The target is a phage tail assembly chaperone, TAC, from Lactobacillales, or possibly one domain of that protein. The site is a largely helical surface that mixes aromatic and aliphatic side chains with charged ones.

Target sequence: MIEEQLIERLPKEPTVKQVRLALKFGKDFAQMEKMRTNTTDDVQSMDCYLEVIDSTVEFIKVILKLKPKETSELEEWTMERLIGLAFTLFYKLVNPTGVQTESSLEEVEKK

The starting design is a helical minibinder of 65 residues: SFLNSVLHYSEREVAAAVALADAAERKIEELRREGDSPENRELIEQLQIIVRGLRRMIRITRAAQ

The predicted pose of the binder on its target:
Amino acid sequence: MIEEQLIERLPKEPTVKQVRLALKFGKDFAQMEKMRTNTTDDVQSMDCYLEVIDSTVEFIKVILKLKPKETSELEEWTMERLIGLAFTLFYKLVNPTGVQTESSLEEVEKK
Amino acid sequence: SFLNSVLHYSEREVAAAVALADAAERKIEELRREGDSPENRELIEQLQIIVRGLRRMIRITRAAQ
């Protein structure tokens, strides 16, 4: 799977449901990162890390309507690649009229 | 910690997080100008949580160099 082709599946006009999914992902990410970095308990830190992965894969799967094979393929990606895609999707869903900042994100995603 | 060596945020992810936090802050300001409604307060609260999380992630990642 190629990120550019995946991003093209994103609806041009997000629905309220899709915006809610993006906001839920953003809140879950922020909350898990806060817990992961505040704890000295390695088990809790690993649990937060696993929850970030699960939440990220679920968000991408639902928003892009991934087939089971495509979802399994995401789990072969590096964490950096997975988070980068999720942030790009989140940005486009929350800020659909911000086309100029979209170009800035494309430069960041250019690898 | 162990997870810092596994979870590696590159400069690219940090730059995306900065852009995202900036966009979310602009959206918060836009919602405030639209007036005070329960719907807008809810969205502002959710966006504020996201911005704080992203700014924290950026700060911690940059401090680790």
């Amino acid at each position: 799977m190629i990120e550019e082709q995946l991003i093209e599946r994103l609806p041009k006009e997000p629905t309220v449901k899709q915006v809610r999914l993006a906001l839920k992902f953003g809140k879950d990410f922020a909350q898990m990162e806060k817990m992961r970095t505040n704890t000295t308990d390695d088990v809790q830190s690993m649990d937060c890390y696993l929850e970030v992965i699960d939440s990220t894969v679920e968000f991408i799967k639902v928003i892009l309507k991934l087939k089971p094979k495509e979802t399994s393929e995401l789990e072969e990606w590096t964490m950096e690649r997975l988070i980068g895609l999720a942030f790009t999707l989140f940005y486009k869903l929350v800020n659909p009229t911000g086309v100029q900042t979209e170009s800035s994100l494309e430069e960041v995603e250019k690898k | 910690s162990f997870l810092n060596s596994v979870l590696h945020y590159s400069e690219r992810e940090v730059a995306a997080a900065v852009a995202l936090a900036d966009a979310a802050e602009r959206k918060i300001e836009e919602l405030r100008r639209e007036g005070d409604s329960p719907e807008n307060r809810e969205l502002i609260e959710q966006l504020q949580i996201i911005v704080r999380g992203l700014r924290r992630m950026i700060r911690i990642t940059r401090a680790a160099q």

All the structures and binding outcomes here come from computation, not measurement. Each design is made from the best sequence so far, which we call the parent sequence.

We begin with I50→Y in the binder's third helix. The starting binder has no reliable placement on the target, so we cannot assign contacts to the isoleucine. With tyrosine, the binder is predicted to bind less readily, and I50 stays. The placement remains uncertain, leaving no structural explanation.

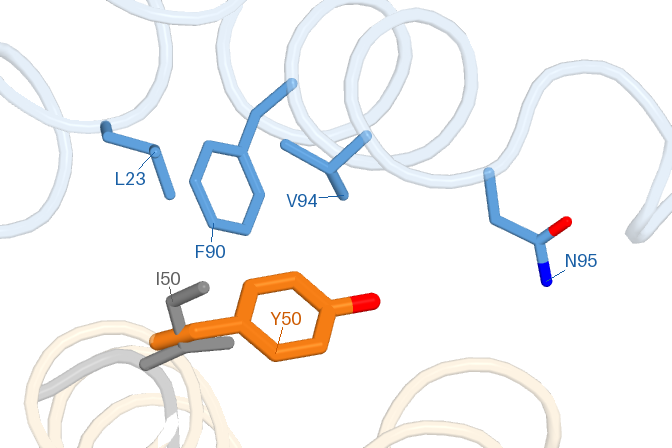
I50→Y near target L23, F90, V94 and N95, with the old binder overlaid on the new pose, the old side chain gray, the new one orange and target residues blue. The close-ups each come from a single predicted structure, whose polar contacts are dashed; some don't hold up in repeat predictions, and the text doesn't count them.

L54→R puts a long, charged side chain one turn along that helix, where the leucine's partners are likewise unknown. Relative to the parent sequence, this makes a poorer predicted binder. No dependable pose emerges, so the loss of hydrophobic surface is only a possible cause.

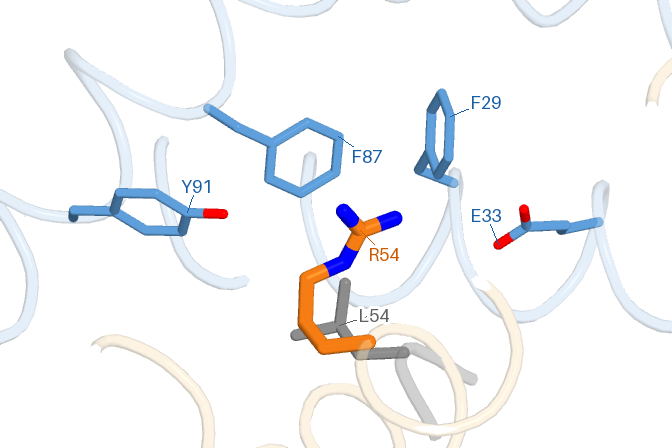
L54→R with target F29, E33, F87 and Y91.

R56→Y exchanges a third-helix arginine, also without assignable contacts, for an aromatic ring. The computed binding outlook is negative. The binder still has no settled position from which to read a reason.

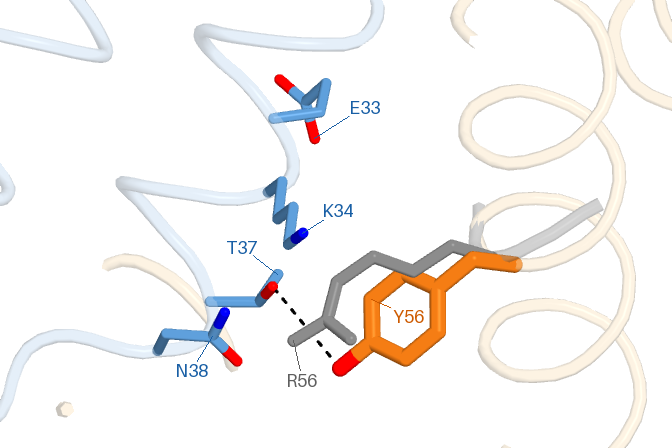
R56→Y with target E33, K34, T37 and N38.

R56→A cuts the same arginine back to a methyl group. The binder is now expected to bind less readily, and its pose stays unresolved. Since both a large and a small neutral residue fall short, the arginine's charge or reach may matter.

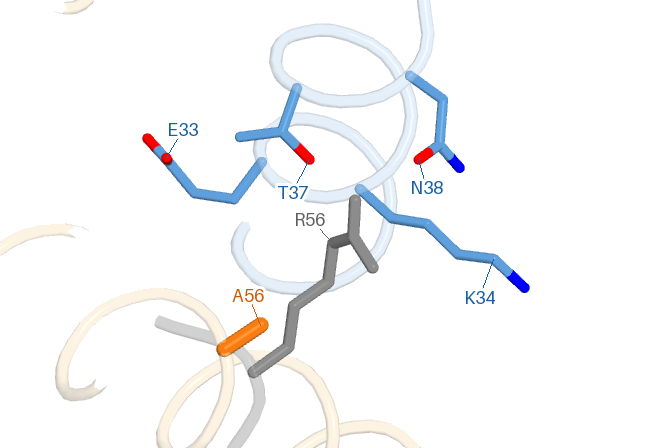
R56→A beside target E33, K34, T37 and N38.

L7→E places an acid in the loop after the binder's first helix, replacing a leucine whose contacts are undefined. The modelled result is a poorer binder than the parent sequence. Again there is no trustworthy interface to explain it.

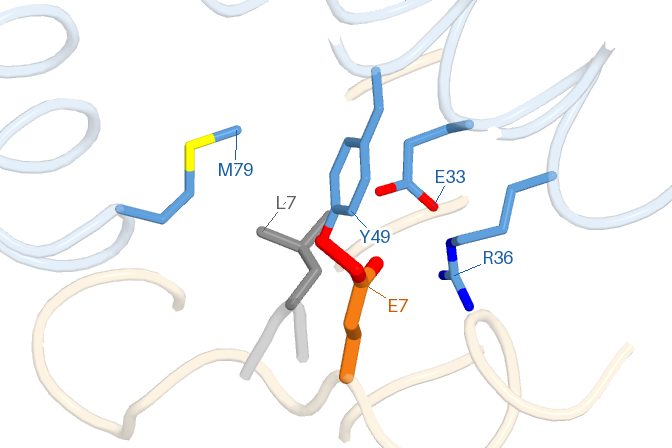
L7→E with target E33, R36, Y49 and M79.

Q46→D replaces a third-helix glutamine, of unknown contacts, with a shorter, negatively charged residue. The predicted outlook is strongly positive, and D46 is carried forward. There is now a well-defined pose, in which D46 lies against target K27 and forms a salt bridge with it. That charge pair plausibly helps fix the helix's position on the target.

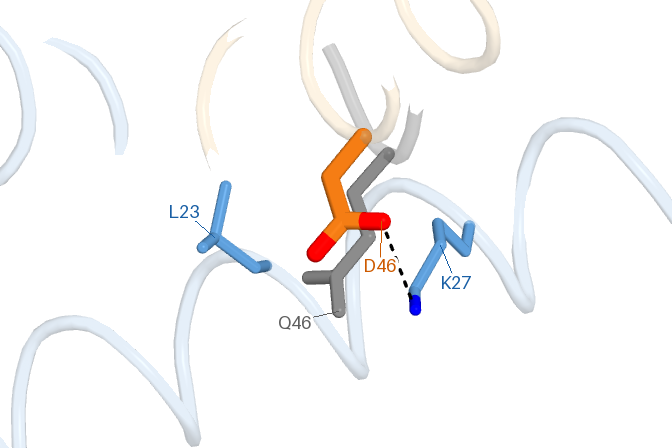
Q46→D with target L23 and K27.

A24→L enlarges a second-helix alanine that makes no consistent contact with the target. The binder is now predicted to bind far more readily, and L24 joins the parent sequence. The leucine reaches target F90 and Y91, probably burying aromatic surface that a methyl group cannot cover. Elsewhere, binder E13 gains a hydrogen bond to the backbone of target E80 and the binder's own K27 gains one to target N95, while binder L47 leaves target L23.

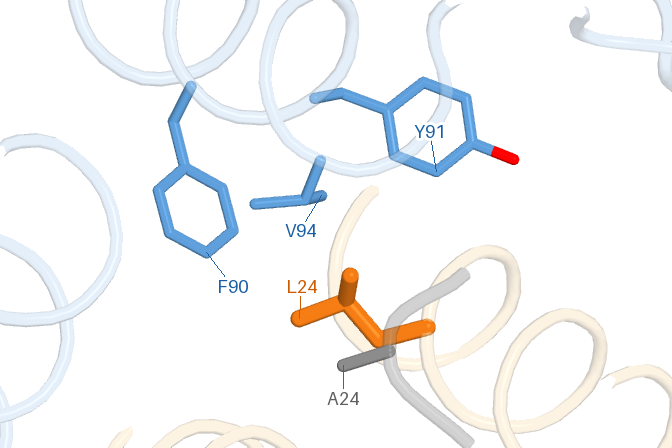
A24→L with target F90, Y91 and V94.

I44→V trims a third-helix isoleucine that has no regular partner on the target. Relative to the parent sequence, the modelled binder is about equivalent, and I44 is retained. Valine finds no partner either, which likely explains the indifference.

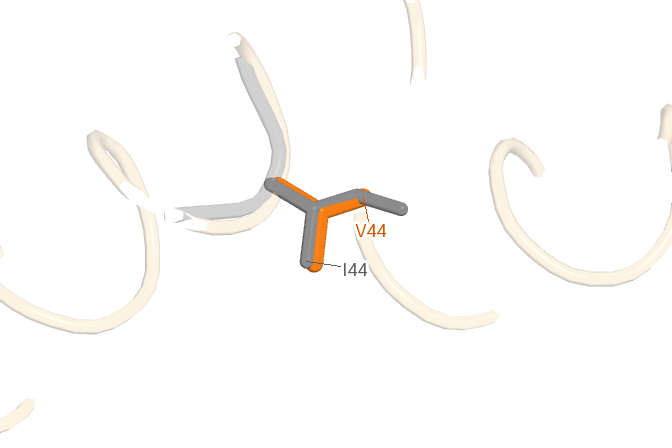
I44→V, with no target residue near enough to draw.

The next design combines D46→Q and G53→A in the third helix. D46 holds the salt bridge to target K27, while G53 only grazes target A30 and E33. The computed outlook is strongly negative. Q46 touches target L23 and K27, but offers the lysine only a hydrogen bond, and A53 rests on target A30. Binder I49 and I50 lose target K27, and binder A16 loses target F87. Given the earlier Q46→D result, the missing charge is a natural suspect, although the added methyl at 53 could share the blame.

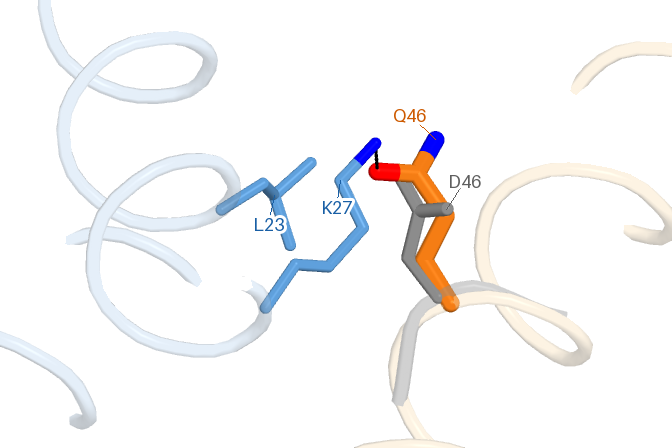
D46→Q with target L23 and K27.

L7→E and Y9→W together alter the loop before the second helix. In the parent sequence, L7 nestles against target S45, M46 and Y49 and makes a backbone hydrogen bond to target R36, while Y9 contacts target Y49 and I83. With both replacements, the binder is expected to bind far less readily, and it no longer has a reliable pose. Putting a carboxylate into a largely hydrophobic contact could be costly, and L7→E alone was unfavorable earlier, but the bulkier tryptophan may also contribute.

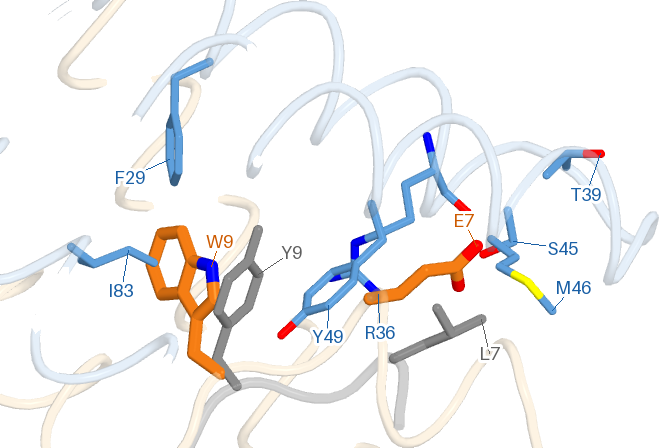
L7→E and Y9→W overlaid on the earlier pose, with target F29, R36, T39, S45, M46, Y49 and I83.

E13→D shortens a second-helix glutamate that touches target M79, E80 and I83 and hydrogen-bonds to the E80 backbone. The prediction is a binder on a par with the parent sequence, which keeps E13. Aspartate retains only the packing against target E80, and binder L7 loses its links to target R36 and S45. These particular contacts appear dispensable.

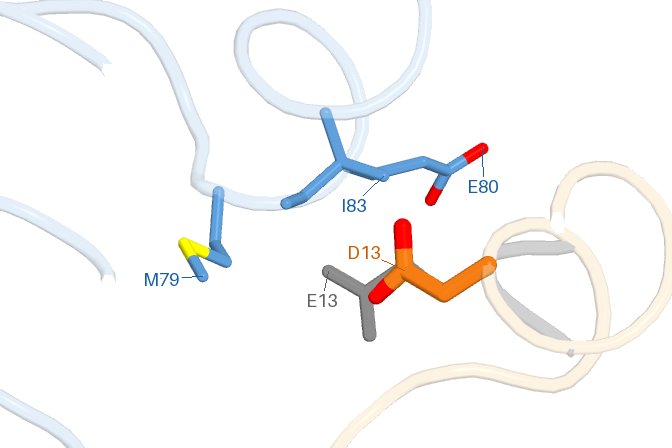
E13→D with target M79, E80 and I83.

L24→V puts a shorter, β-branched residue where leucine meets target F90 and Y91. The modelled outlook is neutral, and L24 remains. Valine only brushes the two rings, so close packing there cannot fully explain leucine's advantage over alanine. A moderate increase in hydrophobic bulk may be enough.

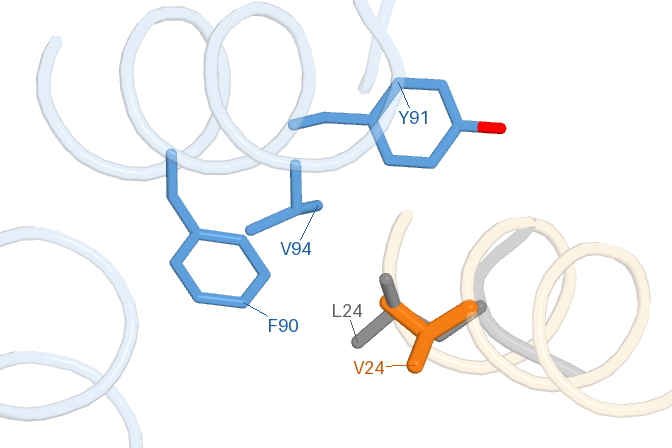
L24→V with target F90, Y91 and V94.

E13→H substitutes an imidazole for the acid lying against target M79, E80 and I83. The binder is predicted to bind less readily. Histidine keeps those contacts and the backbone hydrogen bond, so the cause may be indirect. Binder S10 loses its hydrogen bond and packing with target E80, and binder L54 loses target F29, although binder Y9 gains target R36.

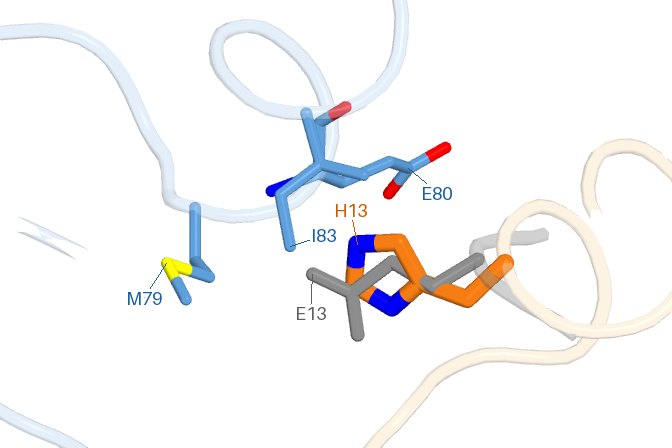
E13→H beside target M79, E80 and I83.

I49→E and I60→L come together in the third helix, where I49 leans on target K27 and I60 on target T37. Relative to the parent sequence, the pair makes a better predicted binder, and both are carried forward. E49 still packs against target K27, a compatible charge, though no salt bridge appears, and L60 reaches target R36 as well as T37. The pose also shifts, bringing binder F2 onto target S45, M46 and Y49, while binder L3 leaves target D42 and binder L7 gives up target S45 and its hydrogen bond to R36. The gain may come from this reseating, and neither replacement can be credited alone.

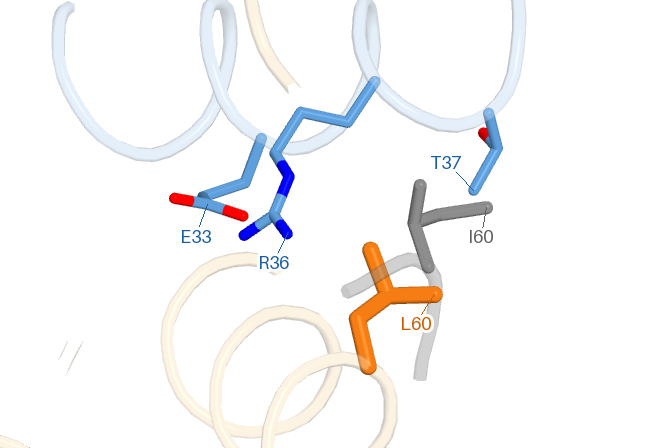
I60→L with target E33, R36 and T37.

Another design pairs N4→D with I50→Y. N4, in the first helix, hydrogen-bonds to target R36, and I50 sits among target L23, G26, K27 and F90. The computed outlook is strongly negative, and the pose becomes uncertain. Tyrosine may be too large for that recess, consistent with its earlier result, but we cannot separate out the aspartate's effect.

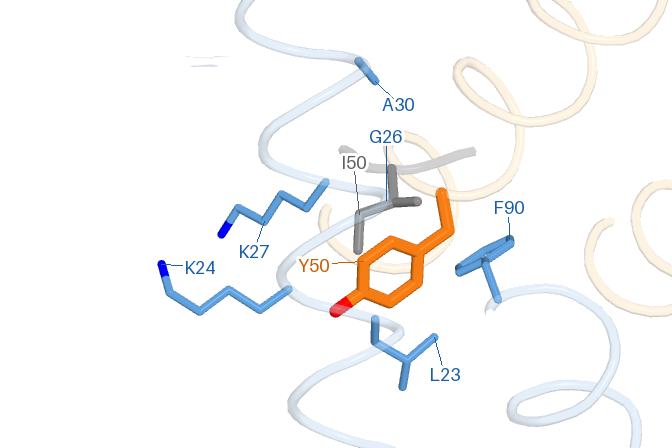
I50→Y with target L23, K24, G26, K27, A30 and F90.

L60→R brings a positive charge to the position that contacts target R36 and T37. The binder is expected to bind about as before, so L60 stays. Arginine forms a salt bridge with target E33 and hydrogen bonds to the E33 backbone and target T37, and binder L7 picks up target M79. However, the arginine also lies against target R36, and repulsion between the two may cancel those gains.

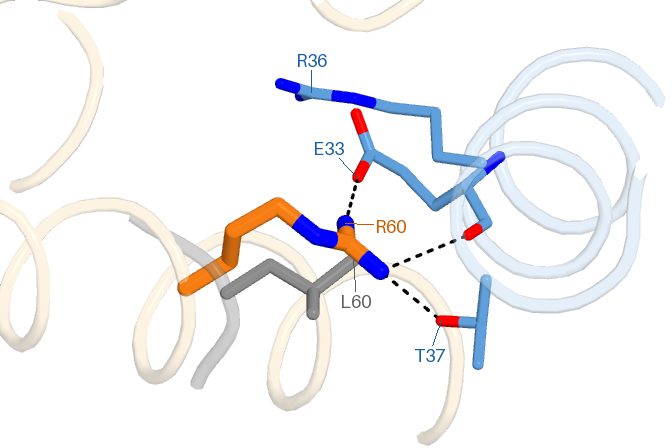
L60→R with target E33, R36 and T37.

I50→V removes one carbon from the isoleucine lodged among target L23, G26, K27 and F90. This makes a poorer predicted binder than the parent sequence. Valine keeps only target G26 and F90, and the pose shifts. Binder F2 leaves target S45, M46 and Y49, while binder L7 regains target M46 and its hydrogen bond to R36, and binder Y9 returns to target Y49. With tyrosine also disfavored, position 50 seems to need a close match in size and shape.

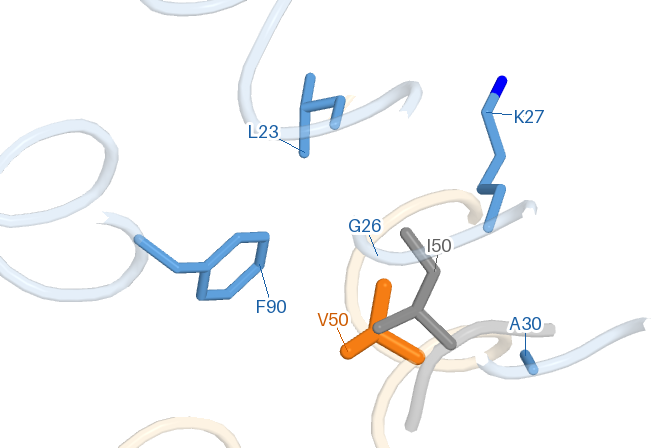
I50→V with target L23, G26, K27, A30 and F90.

The best design overall carries A24→L, Q46→D, I49→E and I60→L. Its interface is modelled with confidence, and it is predicted to bind far better than the starting design.

Final sequence: SFLNSVLHYSEREVAAAVALADALERKIEELRREGDSPENRELIEDLQEIVRGLRRMIRLTRAAQ

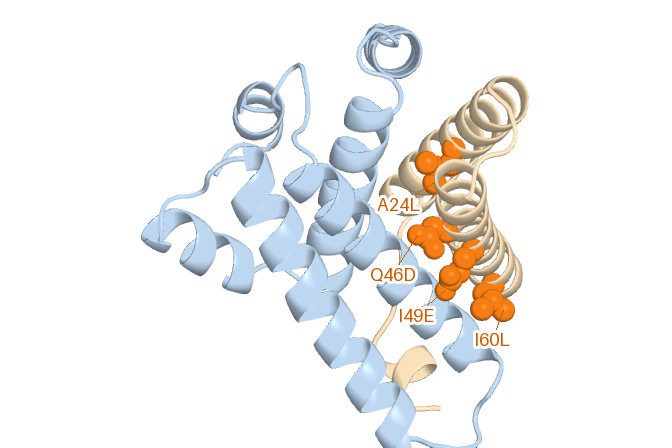
The whole final complex, with the target pale blue, the binder pale orange and the side chains that differ from the start as orange spheres.

For this target, the predictions favor an acid at binder position 46 to pair with target K27, and an aliphatic residue larger than alanine at 24, facing target F90. They favor isoleucine at 50, between target L23, G26, K27 and F90. Glutamate at 49 and leucine at 60 help as a pair, with arginine tolerated at 60. Around these positions, binder L20, L54 and M57 cover target F87 and its aromatic neighbors, binder F2, L3, V6 and L7 gather around target Y49, and binder R56 lies against target E33 and K34, although several of these residues were never varied.

The predictions argue against tyrosine or valine at binder position 50, histidine at 13 and glutamine at 46. With less structural support, they also discourage a charge in place of binder L7 or L54, and a neutral residue in place of R56. Small trims at 13, 24 and 44 make little predicted difference.